Q: The target is a bacterial transamidase GatB domain protein: MTLEDKIMADFKDAMKTKDQLRTQTISFLRSQMKYCAIEKRTEKLDDADVIGVIKKLVKQRQESIAQFEKGGRQDLVDKEKKELEILKGYLPQEMSAQELEKIVRAVMAETQASSLKDMGRVMKEVLIRTGGRCDNKTVSDLVKSSLAGPA

The starting minibinder is: SKRAEELINKFKKLAEKHYKAVKKAVDDGDEEAPRDALSAAVGDGRHLFLYVKLYTVKAGNQKAINEIGSLWQKFNNSVLKLVLQ

Predicted starting complex, target first:
Amino acid sequence: MTLEDKIMADFKDAMKTKDQLRTQTISFLRSQMKYCAIEKRTEKLDDADVIGVIKKLVKQRQESIAQFEKGGRQDLVDKEKKELEILKGYLPQEMSAQELEKIVRAVMAETQASSLKDMGRVMKEVLIRTGGRCDNKTVSDLVKSSLAGPA
Amino acid sequence: SKRAEELINKFKKLAEKHYKAVKKAVDDGDEEAPRDALSAAVGDGRHLFLYVKLYTVKAGNQKAINEIGSLWQKFNNSVLKLVLQ
């Protein structure tokens, strides 16, 4: 089941259950997916395309929240935040700091890395396991501190 | 403020156009037409809403910021009511 298929199924479900917020949020997402499909000259989007659309919408909603806060419209802030959470529910979960720490500890144990001389080979394996779900600087900082601090 | 009024009036006209399109799609009784009309209404409506909002925020026009926010909410509720009945 593709992400596009899941979104269509959720849209039909939201309409069937008369869930106004989900229906409105998903209908907007569908409109933006349609614009993306037209731009790419395709009738179907792959999961990477859909994730890209959702990430753009999440960023736009965060900007809207900031502007509505400045305008004193807490009712609109609350609605935007609820819609933001629905959109985020379709994104792959970013790796937590705790999850990253577990990976770093596992790699260090498996490679028997104990010092900064081991940084390159530890980084190589950690980046493979994170699959790009973590910022490279965050990974580098944690690996460096783990190799320098704890024995 | 005349520019803010013009933009708000453009939003009202867009909202009326889409409300009628959604109502027609629902009245025609097709399952696909209401879904597509709703998506088009929400897409076009939010695009213009964000443009007007950004303009009114840049201009520091708190009254217009509040007005466009209320119109956006009213528009969404109206087209959702038509589709969800």

A: Every structure and binding outcome discussed here is a computational prediction, not a measurement.

Q: Is there any binding benefit from P34T, in the binder's second helix?

A: None, it's a severe predicted liability. Pro34 has no steady contact with the target, yet with threonine the binder cannot be placed confidently. The contacts don't explain why. Proline stays.

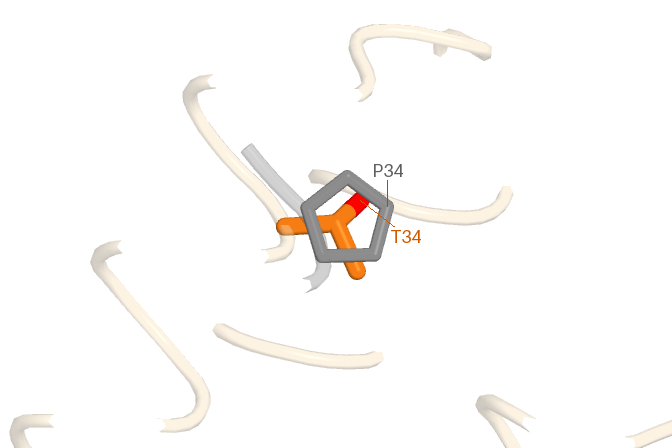
P34T overlaid on the earlier pose, with the old side chain gray, the new one orange, and no target residue (otherwise blue) near enough to draw. The close-ups each come from a single predicted structure, whose polar contacts are dashed; the text goes by what most predictions agree on, which may be fewer bonds.

Q: Could R35M, next door, give the binder a tighter hold?

A: Yes, a tighter predicted hold. Arg35 rests against the target's Phe11 and Met15, but brings a positive charge close to its Lys12. Neutral, flexible methionine packs against all three plus Met8, and its backbone hydrogen-bonds to target Arg30. Binder Asp36 also gains a salt bridge to target Lys34. A better fit to this largely hydrophobic patch may contribute. This mutant becomes the working design.

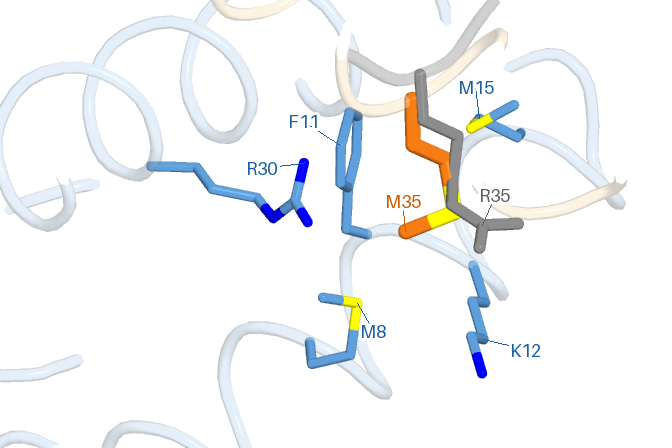
R35M with target Met8, Phe11, Lys12, Met15 and Arg30.

Q: Does S39A, one turn along, undermine what the working design does well?

A: Yes, it undermines predicted binding. Ser39 hydrogen-bonds to the backbone of target Ser27. Alanine has no hydroxyl and bonds to Ser27 through its own backbone. Binder Gln73 picks up target Lys79, but binder Leu38 loses target Phe11, so the smaller side chain may seat the helix less well. Serine stays.

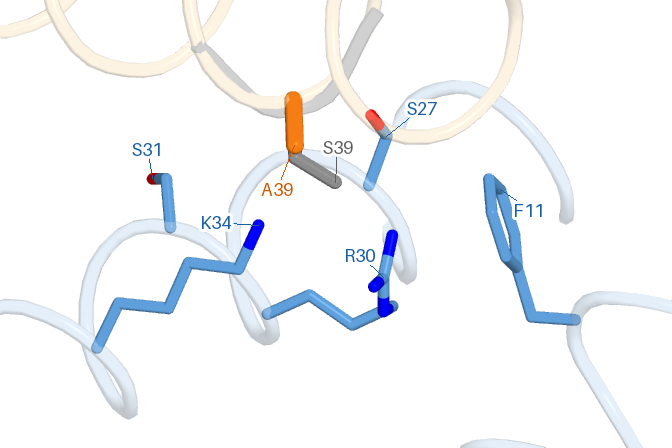
S39A with target Phe11, Ser27, Arg30, Ser31 and Lys34.

Q: Tell me whether V42Y, also in helix 2, affects binding.

A: It seems to: predicted binding weakens. Valine sits against target Phe28, while tyrosine also reaches Gln24 and Ser27. The ring touches more, but may be too bulky to settle comfortably here. Valine is kept.

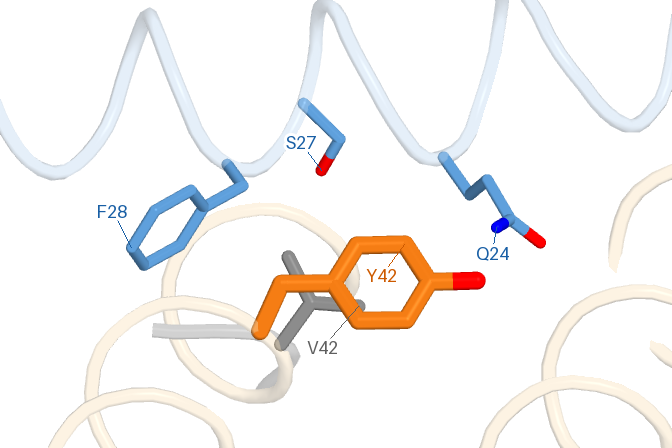
V42Y with target Gln24, Ser27 and Phe28.

Q: Does L38P bring any binding benefit?

A: None, it's a major liability in the prediction. Leucine packs against target Phe11 and Ser27, whereas proline only grazes Ser27. Helix 3 gains some contacts, but binder Met35 loses target Met15, and binder Ser39 loses its bond to target Ser27. Proline lacks a backbone amide hydrogen and probably distorts helix 2. Leucine stays.

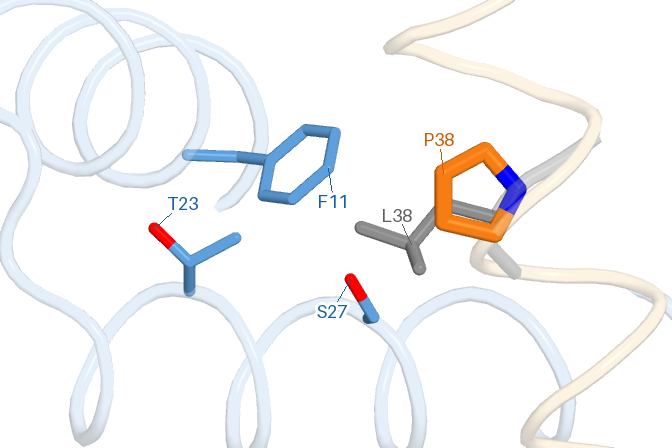
L38P with target Phe11, Thr23 and Ser27.

Q: Could L54K, later in helix 2, tighten the hold?

A: Yes, the modelled hold is tighter. Leucine has no steady target contact, and lysine only brushes target Gln67 and Phe68. The benefit may be indirect: binder Leu50 now meets target Phe68, and binder Gln73 hydrogen-bonds to target Asp75. Lys54 joins the working design.

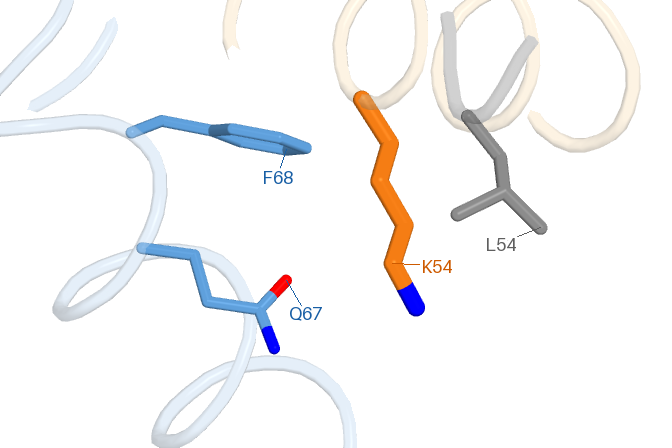
L54K with target Gln67 and Phe68.

Q: Does Q85F, at the binder's tail, undermine the working design?

A: No, it's predicted to keep pace. Glutamine skims target Lys18 and phenylalanine packs against it, but binder Leu50 loses target Phe68. The changes may cancel, and the replacement isn't kept.

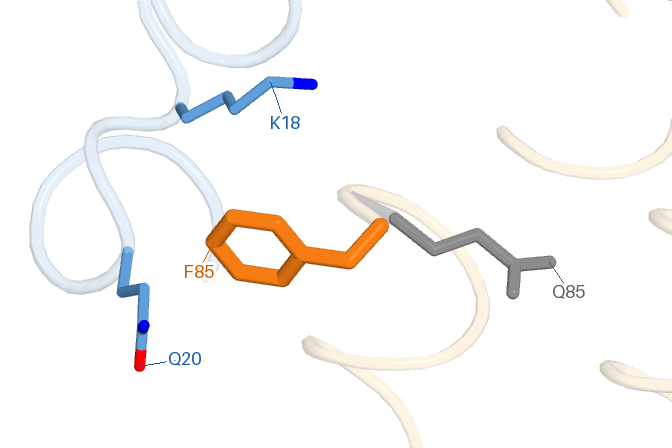
Q85F with target Lys18 and Gln20.

Q: Tell me whether K54G affects binding.

A: It doesn't appear to in the prediction. Glycine gives up lysine's faint touch on target Gln67 and Phe68, suggesting that this touch contributes little. Lysine remains.

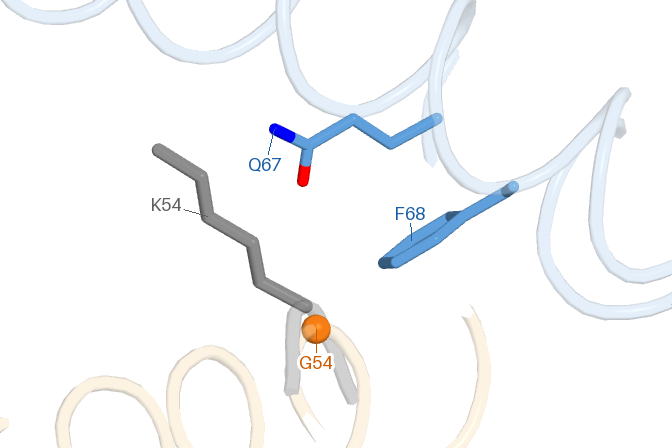
K54G with target Gln67 and Phe68.

Q: Any benefit from K54Q?

A: None, it's a predicted liability. Glutamine makes no steady target contact. The binder's Lys53, Val57 and Asn66 gain contacts, while its Leu38, Leu50 and Gln73 lose theirs with target Phe11, Phe68 and Asp75, respectively. Since glycine is tolerated, losing the charge can't alone explain this. Lys54 stays.

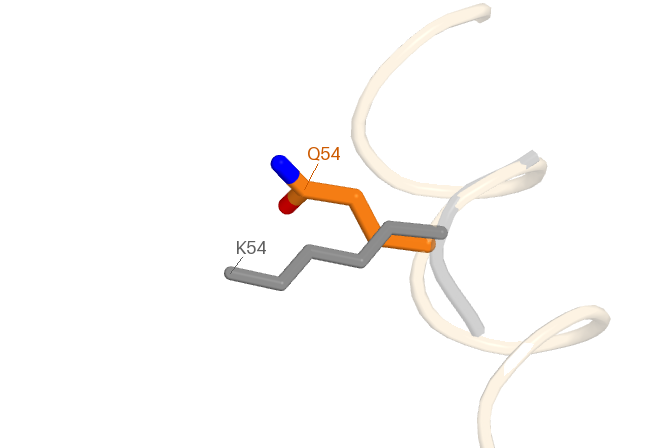
K54Q with the old binder overlaid on the new pose and no target residue near enough to draw.

Q: Could M35W give the binder a firmer grip?

A: No, a looser one is expected. Tryptophan retains methionine's contacts except target Met8, and the binder shifts. Its Lys53 gains hydrogen bonds to target Ser64 and Gln67, but its Asp36 loses the bridge to target Lys34, and its Leu38 and Leu50 lose packing. The large, rigid ring may force that shift. Methionine is kept.

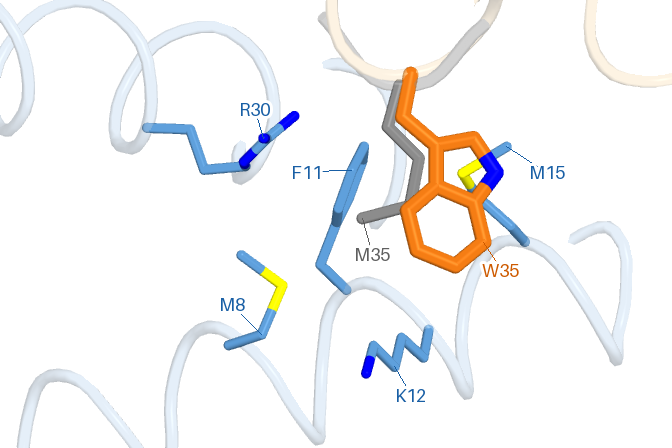
M35W with target Met8, Phe11, Lys12, Met15 and Arg30.

Q: Does K53F, in helix 2, undermine the working design's strengths?

A: No, it's predicted to build on them. Lysine packs only against target Phe68, whereas phenylalanine also reaches Gly71, Arg73 and Leu76. Binder Val57 gains target Lys70 too. The ring plausibly suits the aromatic and aliphatic surface here better than a positive charge near an arginine. Phe53 is carried forward.

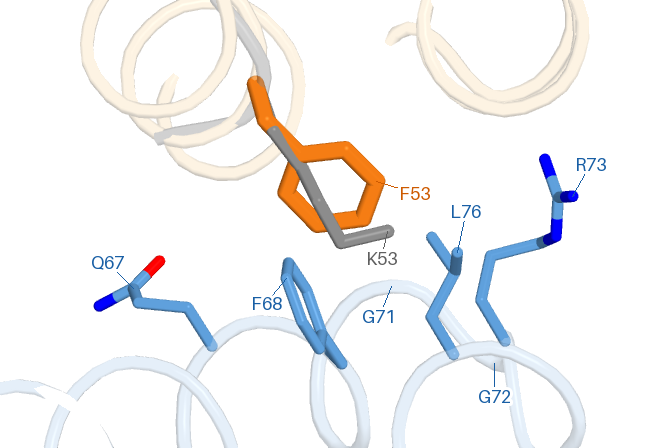
K53F with target Gln67, Phe68, Gly71, Gly72, Arg73 and Leu76.

Q: Tell me whether Q73L, in helix 3, changes binding.

A: Apparently not: computed binding is similar. Glutamine hydrogen-bonds to target Arg73 and Asp75 and rests on Leu76. Leucine keeps Leu76 and trades the bonds for packing against target Lys79, perhaps an even exchange. Binder Gln85 also loses its backbone bond to target Lys18. Gln73 stays.

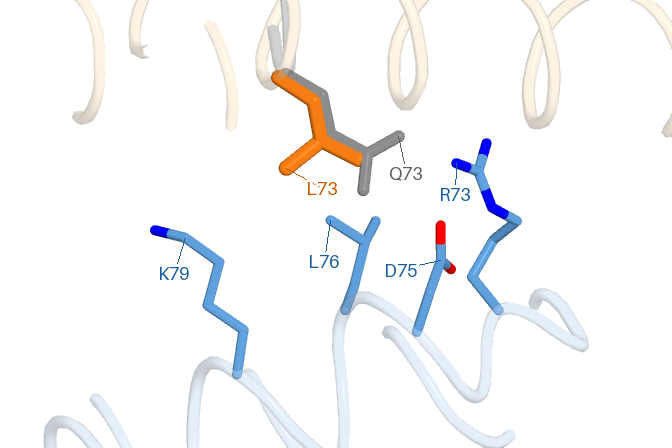
Q73L with target Arg73, Asp75, Leu76 and Lys79.

Q: Is there any benefit from M35R, restoring the starting residue?

A: No predicted benefit, and no harm. Arginine loses target Met8 and again puts like charge near Lys12, while binder Asp36 and Leu38 lose target Lys34 and Phe11, respectively. Methionine's earlier advantage thus seems to depend on context, and Phe53 and Lys54 may now compensate. Met35 remains.

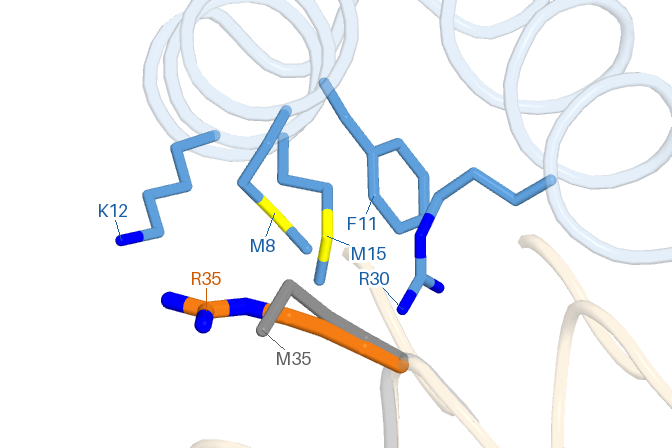
M35R with target Met8, Phe11, Lys12, Met15 and Arg30.

Q: Could N77D, in helix 3, tighten the hold?

A: No, the modelled hold stays similar. Asparagine just reaches target Lys79 and aspartate just reaches target Gln20, so neither seems to contribute much. The replacement is left out.

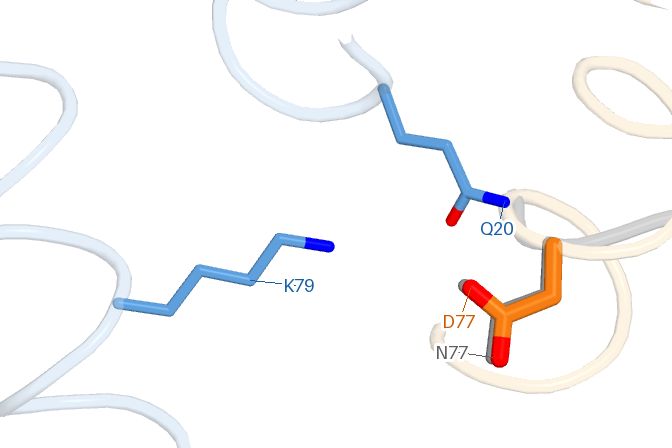
N77D with target Gln20 and Lys79.

Q: Does S70D, in the same helix, undermine the working design?

A: No, this mutant keeps pace in the prediction. Serine's glancing contact with target Arg73 becomes a salt bridge. However, binder Gln73 loses its bond to that arginine, and binder Met35 and Gln85 also lose contacts, possibly offsetting the gain. Ser70 stays.

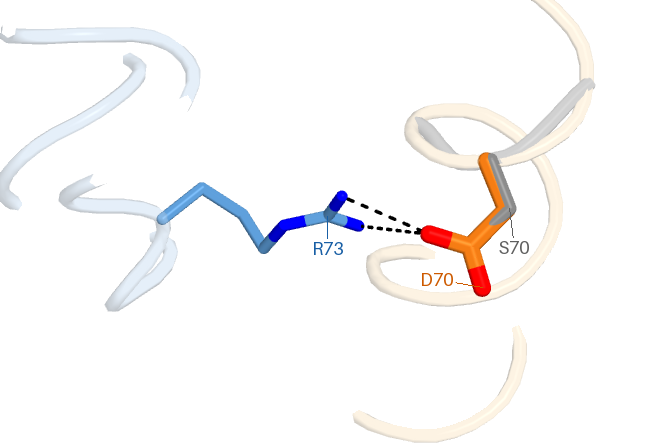
S70D with target Arg73.

Q: Tell me whether S39V affects binding.

A: It isn't predicted to. Serine now hydrogen-bonds to target Ser27 and Arg30 and touches Ser31. Valine packs against all three plus Phe11, though binder Met35 and Asp36 lose their bonds to target Arg30. Its branched side chain may make up for lost polar contacts in a way alanine can't. Serine is kept.

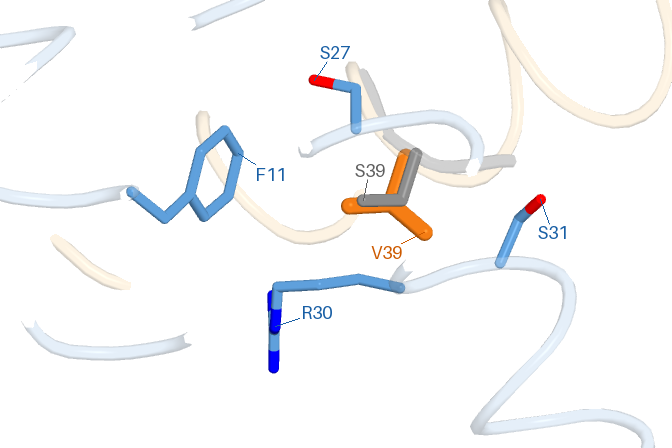
S39V with target Phe11, Ser27, Arg30 and Ser31.

Q: Which design comes out best overall?

A: The one carrying R35M, K53F and L54K. It has a confidently modelled interface and is predicted to bind far better than the start: SKRAEELINKFKKLAEKHYKAVKKAVDDGDEEAPMDALSAAVGDGRHLFLYVFKYTVKAGNQKAINEIGSLWQKFNNSVLKLVLQ

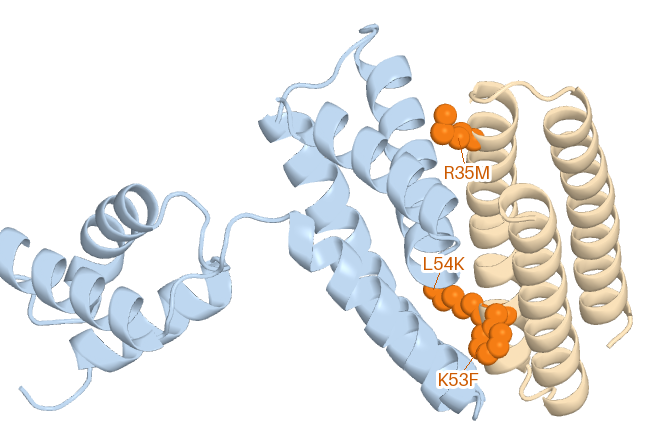
The final complex, with the target pale blue, the binder pale orange and side chains that differ from the start as orange spheres.

Q: What does this target want from a binder?

A: The predictions favor hydrophobic packing along helix 2. Binder Met35 and Leu38 cover the patch around target Phe11, although arginine at 35 is tolerated in the final design. Compact Val42 meets target Phe28, and binder Phe49, Leu50 and Phe53 gather around target Phe68, with an aromatic ring preferred to lysine at 53.

Polar contacts accompany these: binder Asp36 pairs with target Arg30 and Lys34, and binder Arg46 with target Glu80. Binder position 39 accepts serine or valine, and 54 does well with lysine or glycine. In helix 3, position 73 takes glutamine or leucine, while Leu80, Val83 and Leu84 add packing whose importance is untested.

The predictions argue against proline at binder position 38, threonine at 34, tryptophan at 35, tyrosine at 42, alanine at 39, and leucine or glutamine at 54. They also favor judging the whole interface, since a new contact often comes with a loss elsewhere.